# Designing a minibinder against a NADAR family protein

An arginine in a surface loop, with a tryptophan immediately after it, marked this site on a NADAR family protein from Gammaproteobacteria. The starting binder was a helical miniprotein of 75 residues. All structures and binding outcomes here came from computation, and none was measured.

Target sequence: MQIDAVARAIEAALATEPLDVPKASLTNAVLGFAGSTRFLSNFWFASVEFEGLVYPTTEHAYQAAKTLSSTQRYSIRSLPKPWEAKSAGRNIALRDDWNDVRTEVMLELAHKKFMHPQLRTALLGLGSRPIYEVTTRWNDTTWGVVERHDHFHGANRLGRILMAVRDEIVCELTIT

Starting binder: MALNIDLSGFSPEQQKGVRKFLDEMEMYDIEFGGLTKKKAQKDLKEVRKELNLSDEQYEKVKKFLDKLREYLKNQ

Predicted starting complex, target first:
């Protein structure tokens, strides 16, 4: 998978696509990461390598990527819980290019997370179902969608990334 | 161990909505390192209106949500 090209395609699509999706059109979708789909969350414990360090979750790696400081990255890596990594990331001095690279970083991390055989199998097990991160209770329309009456609203960047990773896995299996 | 709420006095629509809400509160607790009483009560008031919960139903969900918050603190 060409990480930078796929990340740019996701951002290009978001620039032109409506962010509202009717609930009626989502009868087959994964809506939120609970129960059997909890493994889709960045908080799921599955080690990922990023720029020379191995992190216990995607969330740890994502928050560490916000800085180029190896001392801060190691400190975040060592936190026991992913929500502690999220909290540390709120206080970090962001690298100058963070807003330009964050989608590419998240896509790379998701790609590496789903190299774990059991997670790869579970992601394929969702078939072709659209994937939406439901964030209604914390209003994150950047990475997910928020429920509003008869529709969902938001960019769903994480859902789009997860679907792109699934599509790459399917493509790899078809070619080989 | 996951806690389970007894919803035998609730309509099928209300049961689905309450279970969805409780799942969402658990997701929030995980994502933010703790579900505060203030956040839990605010969101429950919205869900009560959406699901048309009676005073008795509301109080039952409220008590369970307090137990869920205590359970999650120990995870």
């Amino acid at each position: 998978m060409q990480i930078d090209a796929v990340a740019r395609a996701i951002e290009a699509a978001l620039a032109t696509e409506p962010l509202d999706v009717p609930k009626a059109s989502l009868t087959n979708a994964v809506l939120g990461f609970a129960g059997s789909t909890r493994f889709l969350s960045n908080f799921w414990f599955a080690s990922v390598e990023f720029e020379g360090l191995v992190y216990p979750t995607t969330e740890h790696a994502y928050q560490a990527a916000k800085t180029l400081s190896s001392t801060q990255r190691y400190s975040i890596r060592s936190l026991p819980k992913p929500w502690e990594a999220k909290s540390a990331g709120r206080n970090i001095a962001l690298r100058d290019d963070w807003n330009d690279v964050r989608t590419e970083v998240m896509l790379e991390l998701a790609h590496k997370k789903f190299m774990h055989p059991q997670l790869r199998t579970a992601l394929l097990g969702l078939g072709s179902r659209p994937i939406y991160e439901v964030t209604t209770r914390w209003n994150d329309t950047t990475w997910g969608v928020v429920e509003r009456h008869d529709h969902f609203h938001g960019a769903n960047r994480l859902g789009r990334i997860l679907m792109a990773v699934r599509d790459e896995i399917v493509c790899e299996l078809t070619i080989t | 161990m996951a806690l389970n709420i007894d919803l035998s006095g609730f309509s099928p629509e209300q049961q689905k909505g309450v279970r969805k809400f409780l799942d969402e509160m658990e997701m929030y607790d995980i994502e933010f390192g703790g579900l505060t009483k203030k956040k839990a009560q605010k969101d429950l008031k919205e869900v009560r209106k959406e699901l048309n919960l009676s005073d008795e139903q509301y109080e039952k969900v409220k008590k369970f949500l307090d137990k869920l918050r205590e359970y999650l603190k120990n995870q």

In the starting model, the binder's Phe21, Glu24, Met25 and Tyr28 on helix 1 and Lys39, Asp43 and Glu46 on helix 2 surrounded the target's Arg137. The binder's Met27, Tyr28, Glu31 and Phe32 lay against the neighboring Trp138. A script chose the substitutions, and each candidate was built from the running best and compared with it.

## 1. K39F

K39F, in binder helix 2, was predicted to bind much more weakly. Lys39 had donated a hydrogen bond to the backbone of the target's Arg137, whereas the phenylalanine variant could not be placed reliably on the target. An aromatic ring has no equivalent donor and is far less flexible than lysine, so both the lost bond and the added bulk may have counted. The starting design remained the running best.

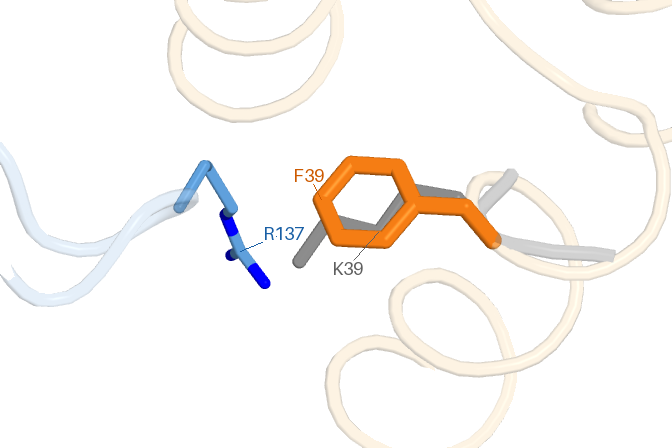
K39F beside the target's Arg137, with the variant laid onto the earlier pose, the old side chain in gray, the new one in orange and the target in blue. These views use one predicted model apiece and draw its polar contacts as dashes; a bond that most other predictions lack is treated as absent in the text.

## 2. K67E

With K67E, in helix 3, computed binding went up. Neither lysine nor glutamate made a lasting contact with the target, so the interface did not explain the gain. The charge reversal may have acted through the binder's own fold or its overall electrostatics. This candidate became the running best.

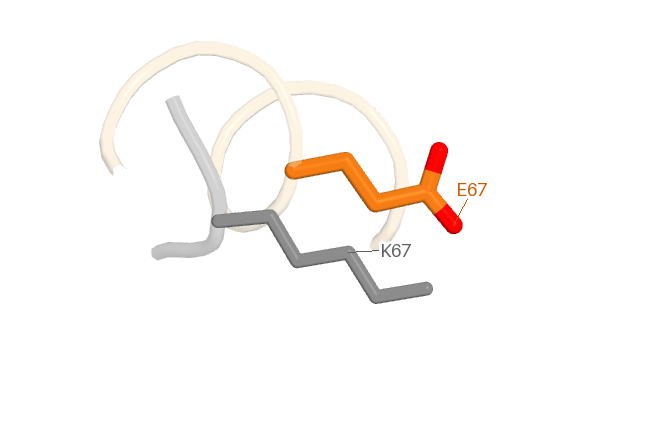
K67E, with no target residue close enough to be drawn.

## 3. S8T

S8T left predicted binding essentially unchanged. The position lay in a binder loop and did not engage the target with either side chain. Threonine keeps serine's hydroxyl and adds only a methyl group, a small change for a residue outside the interface. Ser8 was retained.

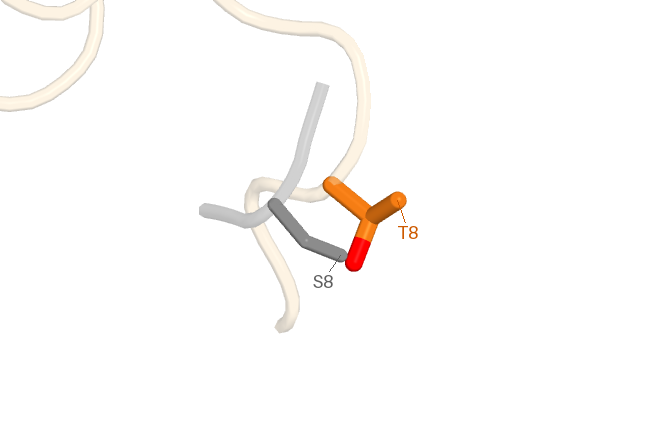
S8T, with no target residue in range.

## 4. E46D

E46D scored below the running best. Glu46, on binder helix 2, had formed a salt bridge with the target's Arg137, but Asp46 held no contact with the target. Aspartate carries the same charge on a side chain one methylene shorter, which suggested that reach mattered as well as charge. The substitution was dropped.

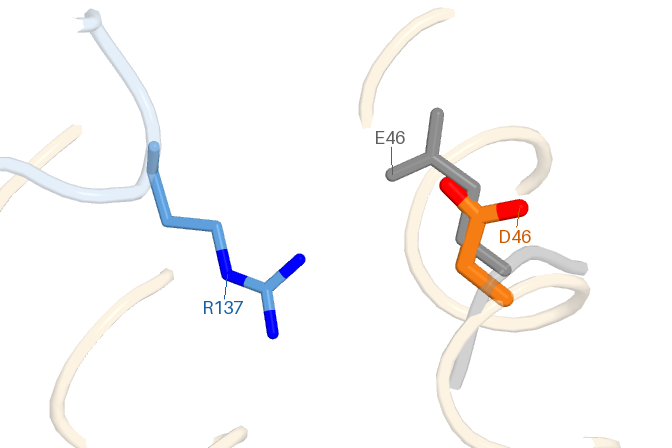
E46D and the target's Arg137.

## 5. E46S

E46S, at the same helix 2 position, was also predicted to impair binding. Serine is short and neutral, and it put nothing in place of the salt bridge to the target's Arg137. Together with the aspartate result, this pointed to a need for a carboxylate long enough to meet the arginine. Glu46 stayed.

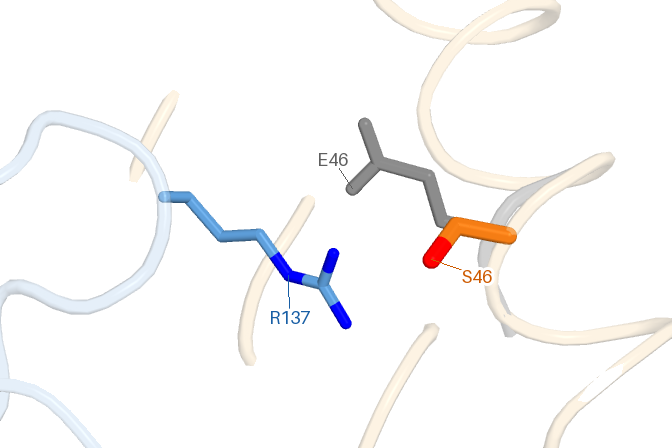
E46S shown with the target's Arg137.

## 6. L3E and Q41L

The combination of L3E, in the binder's N-terminal loop, and Q41L, in helix 2, was computed to be unfavorable. Neither original residue had a persistent target contact, yet the variant's position on the target became uncertain. The contacts offered no explanation. Swapping a hydrophobic residue for a charged one, or a polar one for a hydrophobic one, could have disturbed the binder itself, but the two effects could not be separated. Neither substitution was kept.

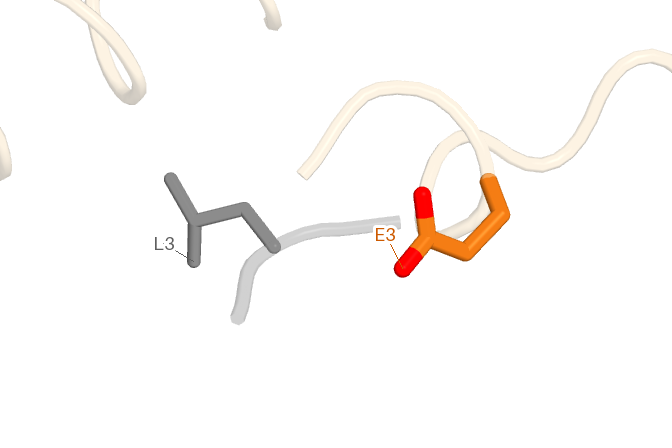
L3E in the variant laid onto the earlier pose, with no target residue near enough to show.

## 7. F21E

Computed binding went down sharply with F21E, in helix 1. The ring of Phe21 had rested against the target's Arg137, and with glutamate there the model found no dependable binding arrangement.

An acid might seem a natural partner for arginine, but the binder's Glu24, Asp43 and Glu46 already paired with this one. Arginine also offers a flat guanidinium group and an aliphatic stem, both of which suit an aromatic neighbor. Glutamate probably removed that packing while crowding more negative charge into an acidic cluster. Phe21 was retained.

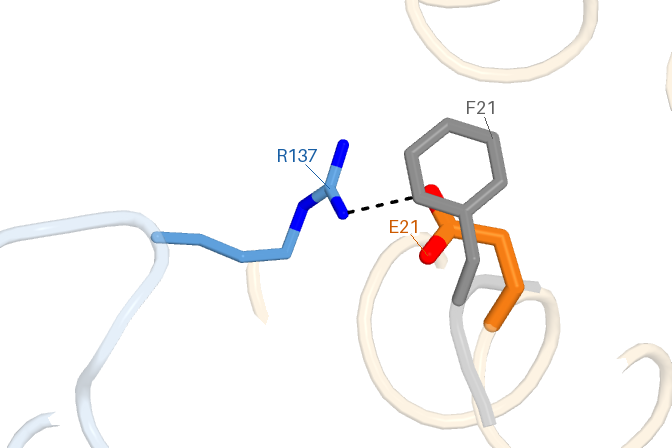
F21E next to the target's Arg137.

## 8. D23A

The D23A variant was predicted to bind more weakly. Asp23, on binder helix 1, had sat against Ala34 in a target loop, and the smaller alanine no longer maintained that contact. Alanine generally favors helices, but any such benefit seemed to be outweighed by the lost fit against the loop. The running best did not change.

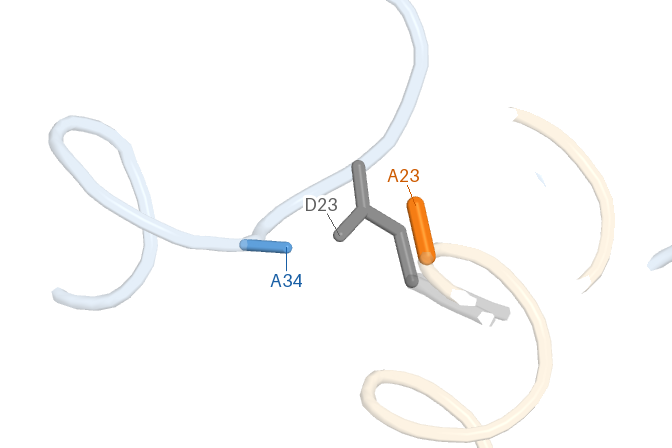
D23A and the target's Ala34.

## 9. E31K and G34K

E31K, in helix 1, together with G34K, in the loop that follows, was predicted to bind much more tightly. The binder's Glu31 had lain against the target's Phe43 and Trp138, forming a salt bridge with Lys86 while sitting close to the like charge of Glu133. Lys31 kept the aromatic contacts and reversed the electrostatics: it paired with Glu133 and now had Lys86 as its like-charged neighbor. The binder's Met27 also gained a contact with the target's Ser41.

Binder position 34 made no lasting target contact as glycine or lysine. Lys31 was therefore the more obvious explanation, since its long stem could lie along the rings while its amine reached the acid, although the paired change did not establish this. Both substitutions were carried forward.

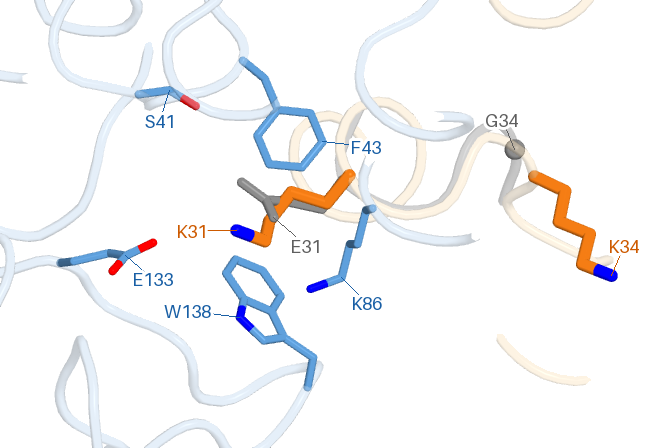
E31K and G34K, with the target's Ser41, Phe43, Lys86, Glu133 and Trp138.

## 10. K31E and E67K

Restoring two starting residues, through K31E in helix 1 and E67K in helix 3, gave a candidate that scored far below the running best. Glu31 still touched the target's Phe43 and Trp138, but it gave up the salt bridge with Glu133 and paired with Lys86 again. The binder's Met27 lost its contacts with the target's Arg38 and Ser41, and position 67 stayed clear of the interface.

Lys34 was still present, so it could not sustain the predicted gain by itself. That supported a role for Lys31, though undoing the favorable K67E presumably contributed to the drop. Lys31 and Glu67 were kept.

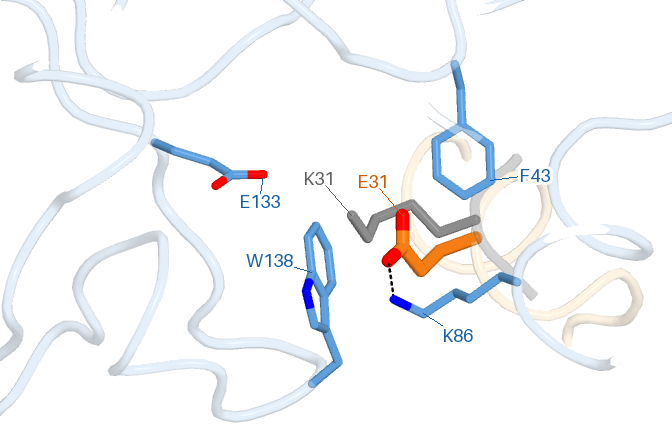
K31E among the target's Phe43, Lys86, Glu133 and Trp138.

## 11. E26V and D43N

E26V in helix 1 and D43N in helix 2 were together predicted to impair binding severely. In the running best, Glu26 formed a salt bridge with the target's Arg38, while Asp43 both touched Arg137 and paired with its charge. The variant had no well-defined placement. Valine cannot make a salt bridge, and asparagine keeps aspartate's shape without its charge. Losing partners for both arginines was a plausible cause, but the share of each was unknown. The pair was discarded.

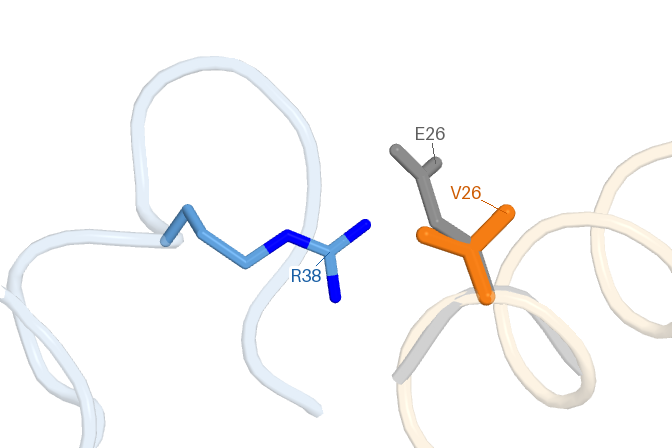
E26V near the target's Arg38, with the variant laid onto the earlier pose.

## 12. F32L and Q75L

F32L, in helix 1, combined with Q75L, at the binder's C-terminus, was computed to be strongly unfavorable. Phe32 had fitted against the target's Lys86 and Trp138, but Leu32 held neither contact. The binder adopted a different pose, in which position 75, previously uninvolved, lay against the target's Phe43 and Trp138 and made a backbone hydrogen bond to Lys86.

Removing the ring may have loosened the original arrangement, or the new terminal leucine may have competed for the aromatic patch. In either case, fresh contacts did not amount to a better predicted complex, and neither substitution was adopted.

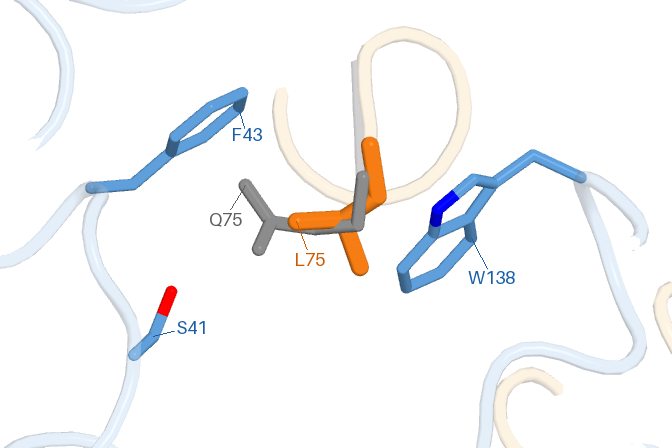
Q75L with the target's Ser41, Phe43 and Trp138, the old binder laid onto the new pose.

## 13. E26A and D43Q

With E26A in helix 1 and D43Q in helix 2, computed binding went down steeply. These substitutions removed the acids that had paired with the target's Arg38 and Arg137, respectively, and the model could not settle on a placement. Alanine suits a helix better than valine, and glutamine reaches farther than asparagine, yet the result resembled candidate 11. The shared loss of negative charge was the simplest explanation, although neither position was changed alone. Glu26 and Asp43 stayed.

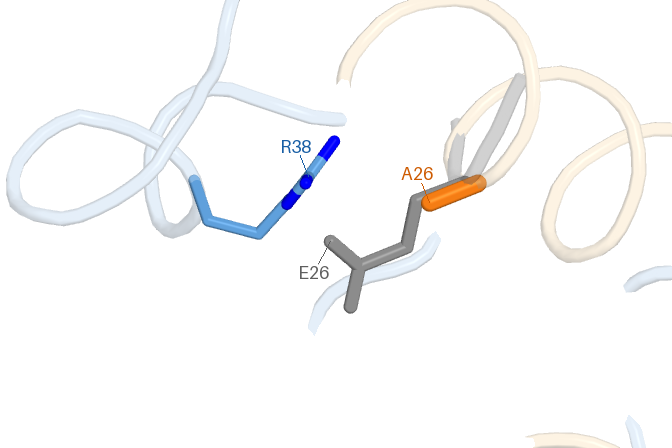
E26A and the target's Arg38, with the variant superposed on the earlier pose.

## 14. K20Q and E24W

The helix 1 pair K20Q and E24W was predicted to bind far more weakly. Lys20 had formed a salt bridge with Glu147 on a target strand. Glu24 had leaned on Arg137 and paired with its charge, despite being near the like-charged Glu147. No trustworthy pose emerged for the variant.

Any relief from repulsion with Glu147 was apparently too small to offset the lost charge pairs, and tryptophan may also have been too bulky beside the target loop. The two substitutions could not be judged separately, and both were dropped.

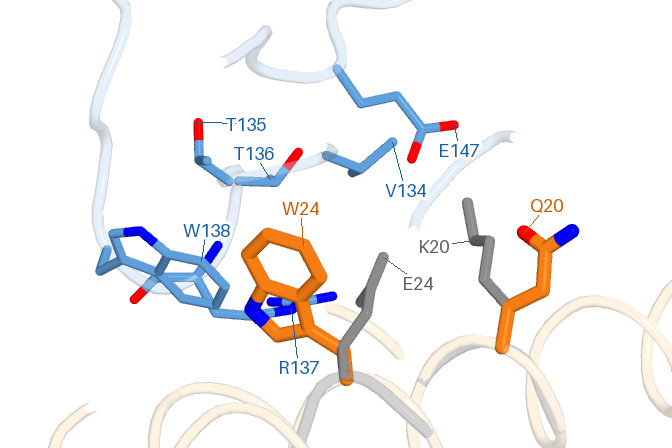
E24W and K20Q laid onto the earlier pose, with the target's Val134, Thr135, Thr136, Arg137, Trp138 and Glu147.

## 15. D29Y and L68F

D29Y in helix 1, with L68F in helix 3, was predicted to improve binding. Asp29 had not engaged the target, while Tyr29 just grazed the target's Trp83. Position 68 had no regular target contact before or after. Tyrosine may have extended the aromatic edge of the interface, and phenylalanine may have altered packing within the binder, but so faint a contact did little to explain the gain. Both substitutions entered the running best.

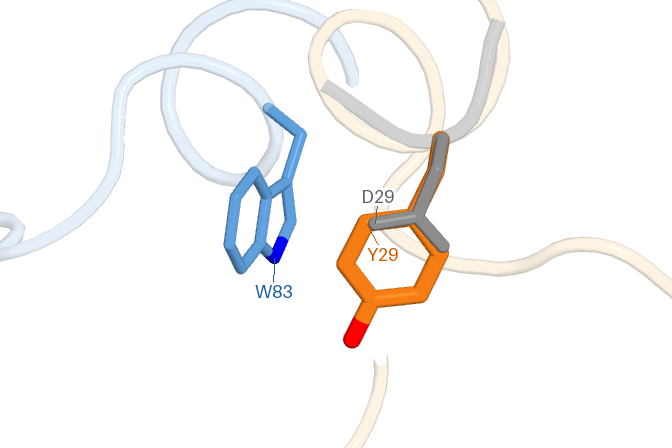
D29Y beside the target's Trp83.

## 16. V47W

V47W, in helix 2, scored far below the running best. Val47 had only brushed the target's Arg137. Trp47 lay against the target's Glu147 instead, and the adjacent binder residue, Glu46, lost its salt bridge with Arg137. The large indole probably disturbed the arrangement around the arginine, sacrificing a charge pair that candidates 4 and 5 had already suggested was useful. Val47 was retained.

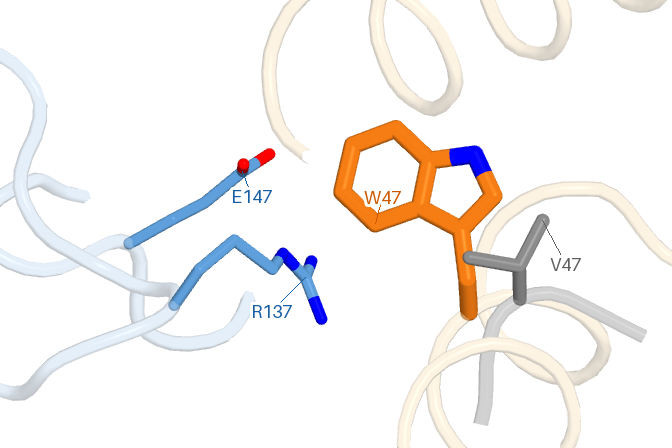
V47W with the target's Arg137 and Glu147.

## The final design

The best design overall was candidate 15, carrying D29Y, E31K, G34K, K67E and L68F. It was predicted to bind much more tightly than the starting binder, with a confidently modelled interface.

Final binder: MALNIDLSGFSPEQQKGVRKFLDEMEMYYIKFGKLTKKKAQKDLKEVRKELNLSDEQYEKVKKFLDEFREYLKNQ

In this model, Lys31 still lay against the target's Phe43 and Trp138. Its salt bridge with Glu133 and the light touch of Tyr29 on Trp83 were not among the established contacts, so both remained tentative explanations.

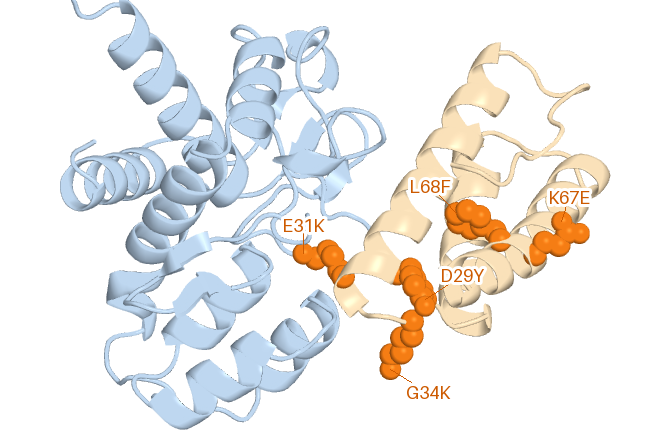
The final complex, with the target in pale blue, the binder in pale orange and the side chains that differ from the start as orange spheres.

## What the predictions favor at this site

The predictions favored surrounding the target's Arg137 with several kinds of binder side chain: an aromatic ring at 21, a hydrogen-bond donor such as lysine at 39, and a full-length glutamate at 46. Glu24 and Asp43 completed the acidic cluster, while Glu26 met the target's Arg38 and Lys20 met its Glu147. These last four were changed only in pairs, so their individual weights were uncertain. Asp23 fitted the target's Ala34 better than alanine did.

Around the target's Phe43 and Trp138, the models favored long or aromatic side chains, supplied by the binder's Met27, Tyr28, Ile30, Lys31 and Phe32. The evidence leaned toward lysine over glutamate at 31. Away from the main contacts, Glu67 was computed to help, as was Tyr29 combined with Phe68, for reasons that remained unclear.

The predictions argued against shortening or neutralizing the acids facing the target's arginines, replacing Phe21 with another acid, or putting bulky rings at binder positions 39 and 47. They also disfavored candidates that gained a new contact while losing the established fit around Arg137 and Trp138.